# Reading a nanobody interface on acylphosphatase

The target is an acylphosphatase from Bacteroidota, a small enzyme that hydrolyses acyl phosphates. The site combines a helical face, bearing acidic, amide and hydrophobic side chains, with neighbouring strands.

Target sequence: MLRHYNITVKGRVQGVAFRFNAQAEASKLDLTGYVKNLADGDVYIEAEGDEEKINKFINWCYVGPRLAQVQEVIAEESETKGFQTFELKR

Starting nanobody: EVQLVESGGGLVQTGDSLRLSCAASGSIFNVHVMAWFRQAPGKQRELVARVLVGDIIQYADFAKVRFTISRDTAKQTVYLQMSSLRPEDTAVYYCAVRVGVRQYWGQGTQVTVSS

All structures and outcomes here are computed; none is measured. Numbering is sequential along each chain, without an antibody numbering scheme. Each variant is built from and compared with the best design so far, called the template.

Initially, the binder's Val33, Arg50, Leu52 and Arg98 surround the target's Tyr62. In the framework, the binder's Arg45 forms a salt bridge with target Glu72, and its Leu47 makes a backbone hydrogen bond to target Gln71.

## The loops along the helical face

Does a variant with H32L, V53H, R98I and G100N lose predicted affinity? Yes, a great deal, and it has no reliable pose. The binder gives up hydrogen bonds from His32 in CDR1 to target Asn55, and from Arg98 in CDR3 to target Tyr62 and the Val73 backbone. Leucine and isoleucine side chains cannot replace these, though no single swap can be blamed.

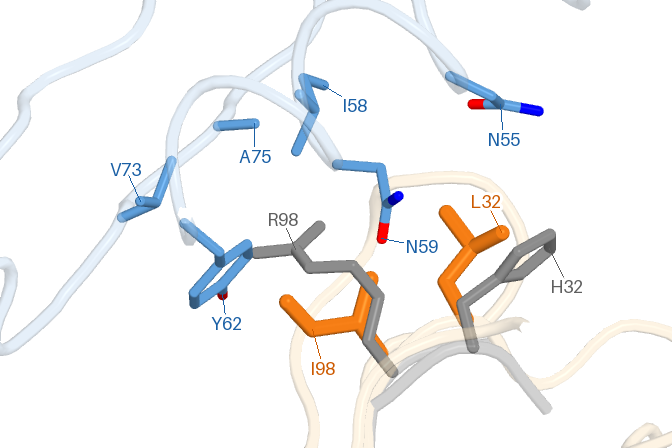
R98I and H32L near target Asn55, Ile58 and Tyr62, with old side chains gray, new ones orange and target residues blue. Each close-up shows one of several predicted models, with close polar atoms joined by dashes; some don't hold up in repeat predictions, and the text doesn't count them.

Is predicted binding lost with V33K, R50E, L52G and R98M? Yes, it declines steeply, with no dependable placement. All four original binder residues rest against target Tyr62, so changing their charge or bulk together probably dismantles the ring's surroundings.

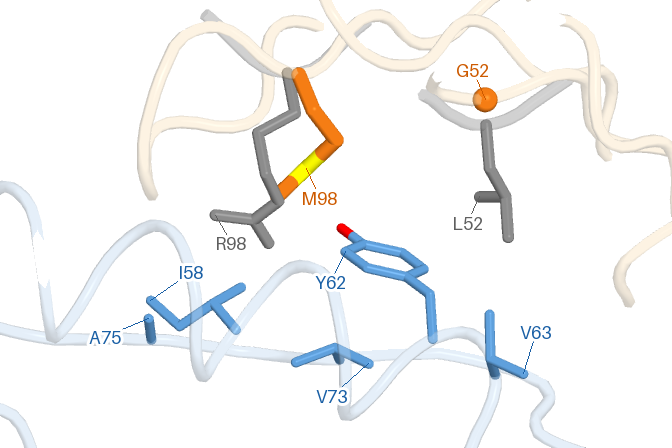
R98M and L52G, overlaid on the template's pose, near target Ile58, Tyr62 and Val63.

Is the nanobody expected to bind worse after R98F and V101I? Yes, much worse, and its pose is uncertain. Both original CDR3 residues lie against target Ile58. Isoleucine is a modest enlargement, while phenylalanine removes a charge and its hydrogen bonds, but their effects are not separated here.

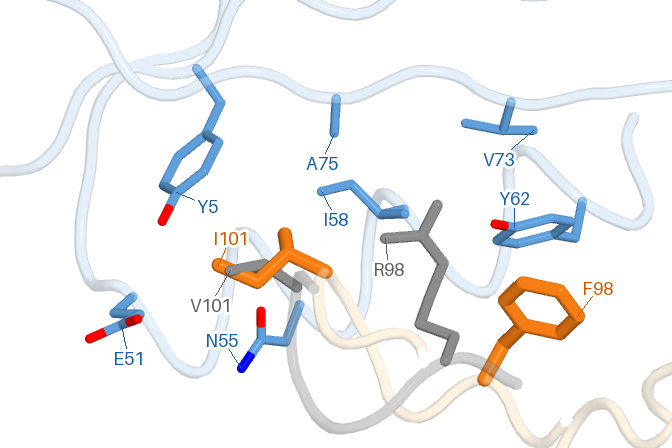
V101I and R98F near target Tyr5, Ile58 and Tyr62.

Is V101W a predicted improvement or a regression? A large regression, with no trustworthy pose. The binder's Val101 nestles against target Tyr5, Asn55 and Ile58, where tryptophan's double ring is probably too bulky.

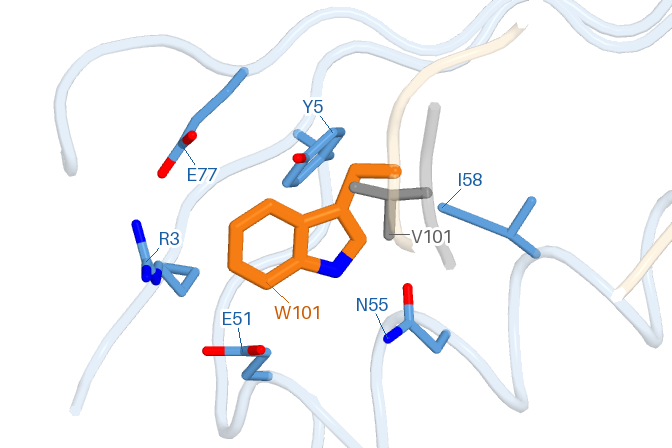
V101W near target Tyr5, Asn55 and Ile58.

Does a variant with G100R and V101L retain, exceed or fall short of the template's predicted binding? It exceeds it. The binder's Gly100 only grazes target Asn55, whereas Arg100 forms salt bridges with target Glu51 and Glu52. Binder Leu101 keeps target Tyr5 and Asn55, trading Ile58 for Glu51 and Ile54. Either swap may outweigh the hydrogen bond that binder His32 loses, and both enter the template.

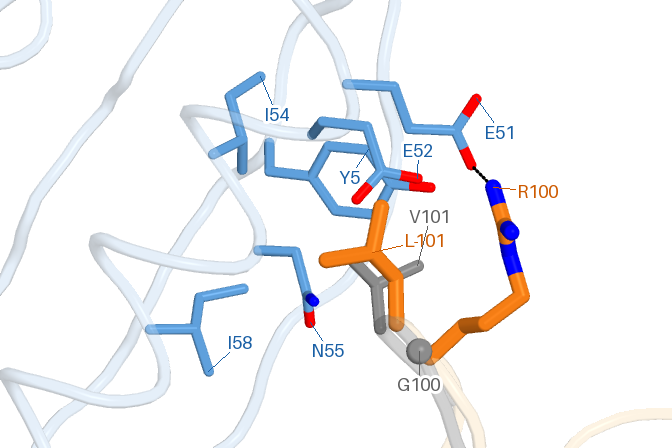
V101L and G100R near target Tyr5, Glu51, Glu52 and Ile54.

## Around the target's Tyr62 and the adjacent strand

If the template acquires V33F and R98W, which way does predicted binding move? Sharply downward, leaving the pose unresolved. Both binder positions already touch target Tyr62, so two large rings may crowd it.

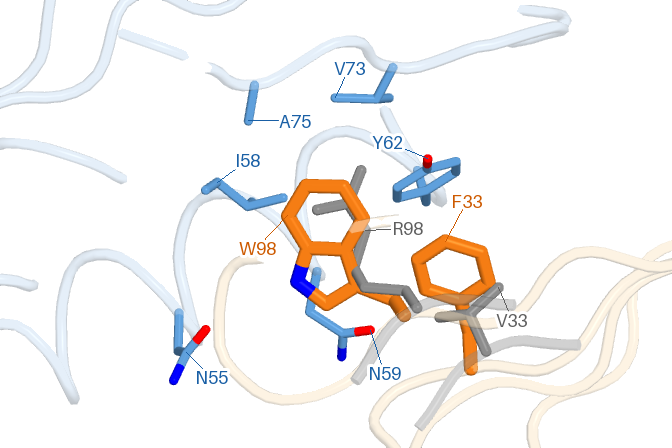
R98W and V33F near target Ile58, Asn59 and Tyr62.

Does the R50M variant lose modelled affinity? Yes, heavily, and no convincing pose emerges. The binder's Arg50 in CDR2 lies against target Tyr62 and hydrogen-bonds to the backbone of target Val70 and Gln71. Methionine offers a long greasy chain but cannot donate those bonds, suggesting that packing alone is insufficient.

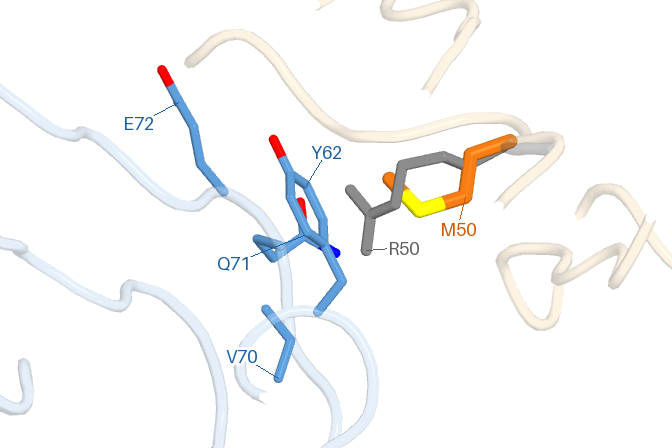
R50M, overlaid on the template's pose, near target Tyr62, Val70 and Gln71.

Is computed binding lost with R50N and R100K? Yes, it drops steeply, without a settled pose. Lysine keeps the positive charge facing target Glu51 and Glu52. Asparagine can donate hydrogen bonds but is probably too short to reach the target backbone as binder Arg50 does.

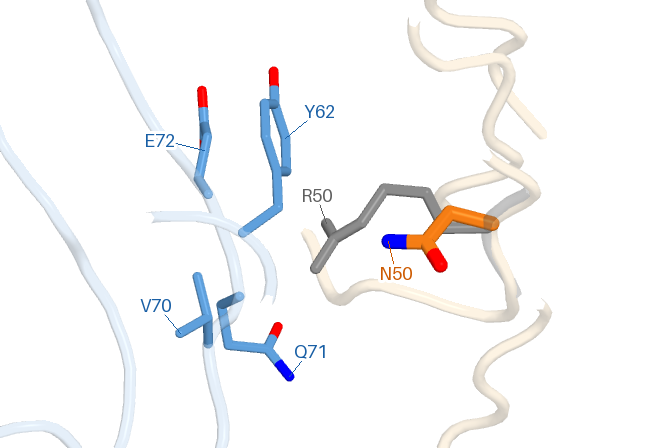
R50N, overlaid on the template's pose, near target Tyr62, Val70 and Gln71.

Should we expect worse binding after Q103W? Yes, far worse, and the pose is unreliable. The binder's Gln103 in CDR3 hydrogen-bonds to target Tyr62, and a rigid, bulky indole may be unable to copy that geometry.

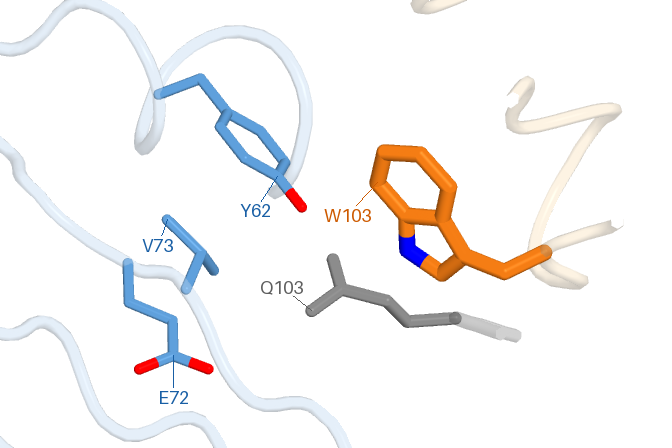
Q103W near target Tyr62, Glu72 and Val73.

Is R98F alone a predicted improvement or a regression? A severe regression, with no credible placement. The binder's Arg98 combines packing against target Ile58 and Tyr62 with hydrogen bonds from its tip. Phenylalanine can offer only the packing, which apparently is not enough.

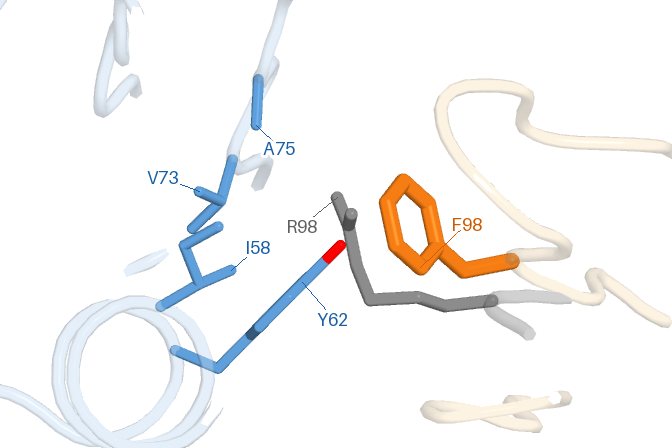
R98F near target Ile58, Tyr62 and Val73.

Does a variant with D55G, V99Q, R100N and Q103E retain, exceed or fall short of the template's modelled binding? It falls far short. Binder positions 55 and 99 make no lasting target contact before or after. Binder Asn100 loses the salt bridges, and Glu103 merely brushes target Val73 instead of bonding to Tyr62. These losses plausibly outweigh new packing between binder Phe37 and target Glu72.

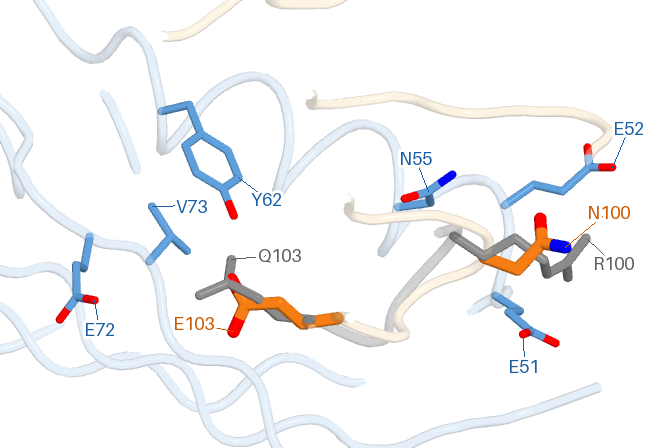
Q103E and R100N near target Glu51, Glu52, Tyr62 and Val73.

If the template acquires V33I, where does predicted binding go? Upward, so this swap is carried forward. The binder's Ile33 in CDR1 rests against target Tyr62 just as valine does. With no new partner, the gain may come from one extra carbon making a snugger fit.

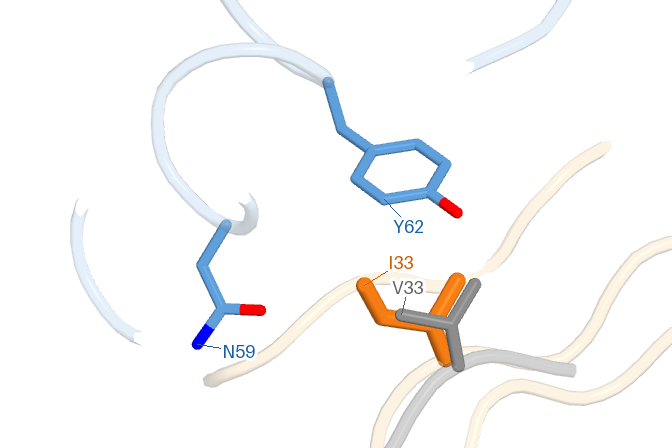
V33I near target Asn59 and Tyr62.

Does the R98K variant lose predicted affinity? Yes, by a wide margin, and its pose is doubtful. Lysine keeps the charge, but in this template its single amino group may not reproduce binder Arg98's bonds to both target Tyr62 and the Val73 backbone.

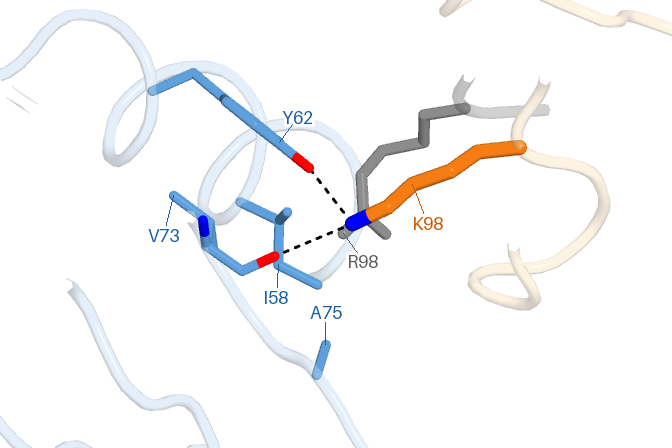
R98K near target Ile58, Tyr62 and Val73.

Is modelled binding lost with I33K and Q58F? Yes, it falls greatly, with no reliable pose. One swap puts a charge where the binder's Ile33 meets the target's Tyr62 ring. The other removes a hydrogen bond from binder Gln58 in CDR2 to that tyrosine's backbone. Either could be responsible.

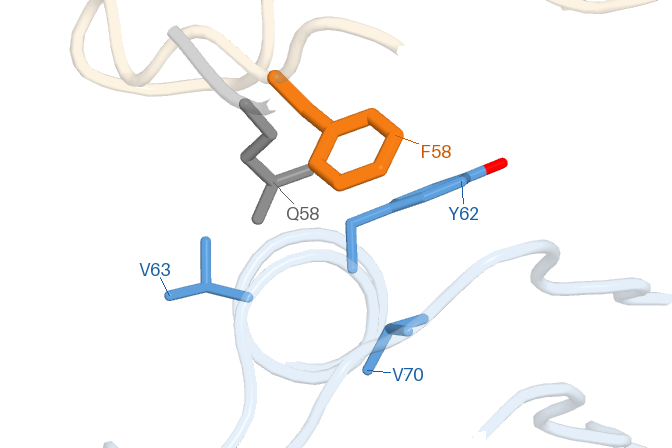
Q58F near target Tyr62, Val63 and Val70.

## CDR3 and the target's Glu51 and Glu52

Is the nanobody expected to bind worse after I33R, L52F, R100S and L101I? Yes, much worse, and it cannot be placed dependably. Two hydrophobic contacts with target Tyr62 are remodelled, serine cannot form the salt bridges, and the side chain facing target Tyr5 changes its branching. Their shares cannot be untangled.

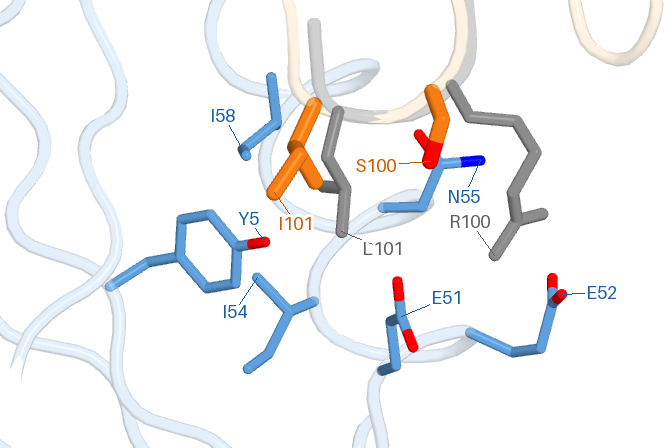
L101I and R100S, overlaid on the template's pose, near target Tyr5, Glu51 and Glu52.

Are V31D, V53P, R98K and R100Y together a predicted improvement or a regression? An improvement, and all four join the template. The binder's Lys98 keeps arginine's packing on target Ile58 and Tyr62 but hydrogen-bonds to Asn55 and Asn59 instead. Binder Tyr100 trades salt bridges for packing against target Glu51, Glu52 and Asn55, plus a bond to the Glu52 backbone. Binder Ile33 now also reaches target Asn59.

The binder's Asp31, like the valine before it, has no lasting contact, and Pro53 likewise only skims target Asn59. Since R98K alone fares badly, lysine seems to depend on its companions, though which ones is unknown.

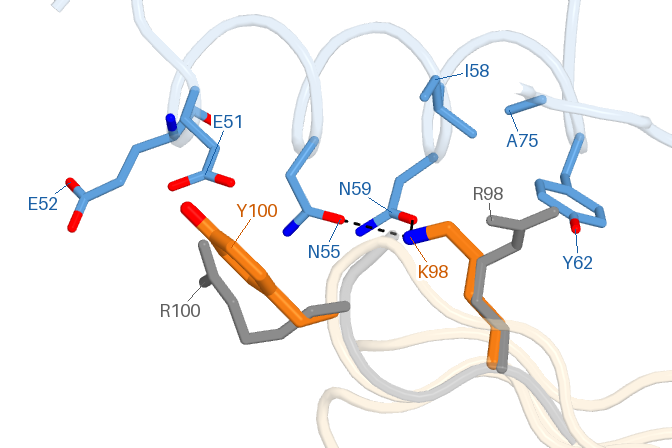
R98K and R100Y near target Glu51, Glu52, Asn55, Asn59 and Tyr62.

Does a variant with K98E and Y100K retain, exceed or fall short of the template's predicted binding? It falls far short. The binder's Glu98 packs against and hydrogen-bonds to target Tyr62 but loses Asn55, Ile58 and Asn59. Binder Lys100 finds no stable partner despite the target's glutamates. Contacts elsewhere shift from target Glu51 and Asn59 toward Ile58, Glu72 and Val73, suggesting a looser grip on the helix.

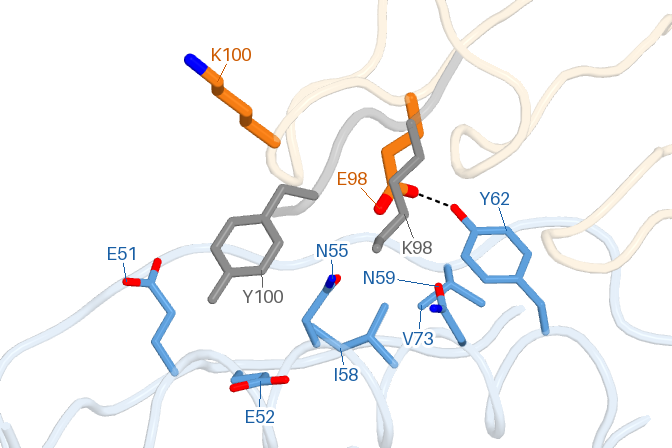
K98E and Y100K near target Glu52, Asn55, Asn59 and Tyr62.

If the template acquires I33A and L101V, which way does computed binding move? Far downward, with no settled pose. Both swaps shrink hydrophobic side chains, probably leaving gaps beside target Asn59 and Tyr62 at one position and Tyr5 and Ile54 at the other.

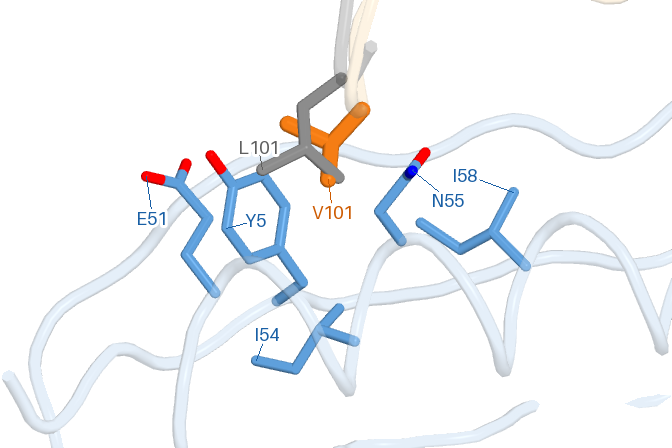
L101V near target Tyr5, Glu51 and Ile54.

Does the Y100W variant lose predicted affinity? No, affinity stays about the same, and the template keeps tyrosine. The binder's Trp100 covers the same target residues, Glu51, Glu52 and Asn55, with its hydrogen bond going to Glu51 instead of the Glu52 backbone. Binder Phe37 also gains contact with target Glu72. Either ring seems able to serve this surface.

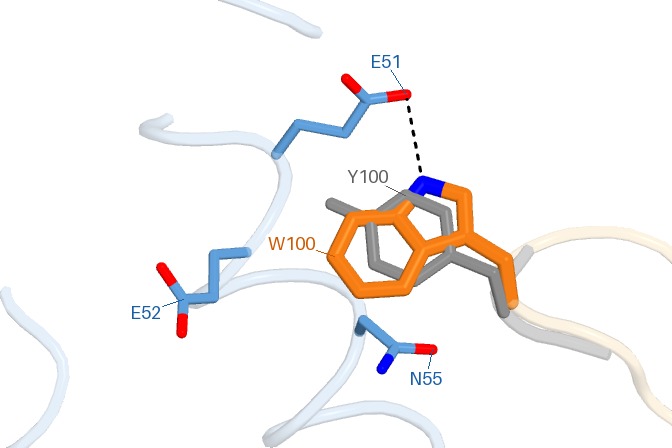
Y100W near target Glu51, Glu52 and Asn55.

## What this target asks of a binder

The best design carries V31D, V33I, V53P, R98K, G100Y and V101L. It is predicted to bind far better than the starting nanobody, with a confidently modelled interface.

Final sequence: EVQLVESGGGLVQTGDSLRLSCAASGSIFNDHIMAWFRQAPGKQRELVARVLPGDIIQYADFAKVRFTISRDTAKQTVYLQMSSLRPEDTAVYYCAVKVYLRQYWGQGTQVTVSS

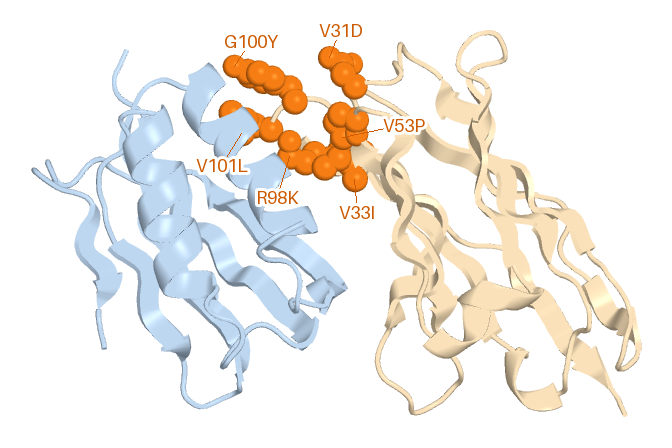
The final complex, with the target pale blue, the binder pale orange and side chains that differ from the start as orange spheres.

The predictions favor enclosing the target's Tyr62 with medium-sized hydrophobic side chains, the binder's Ile33 and Leu52, alongside hydrogen bonds from its Gln58 and Gln103. Binder Arg50 links that ring to the target's strand backbone, while framework Arg45 and Leu47 hold target Glu72 and Gln71 and go untested.

Along the helix, they favor a long, positive hydrogen-bond donor at binder position 98: arginine, or lysine together with its accompanying swaps. Binder position 100 suits tyrosine or tryptophan lying across the target's glutamates, with arginine an option in the earlier setting. Leucine suits binder position 101, beside target Tyr5 and Ile54.

Single swaps argue against methionine at binder position 50, phenylalanine at 98, and tryptophan at 101 or 103. Combined swaps warn, less decisively, against charge at 33, an acid at 98, and shrinking the hydrophobic contacts.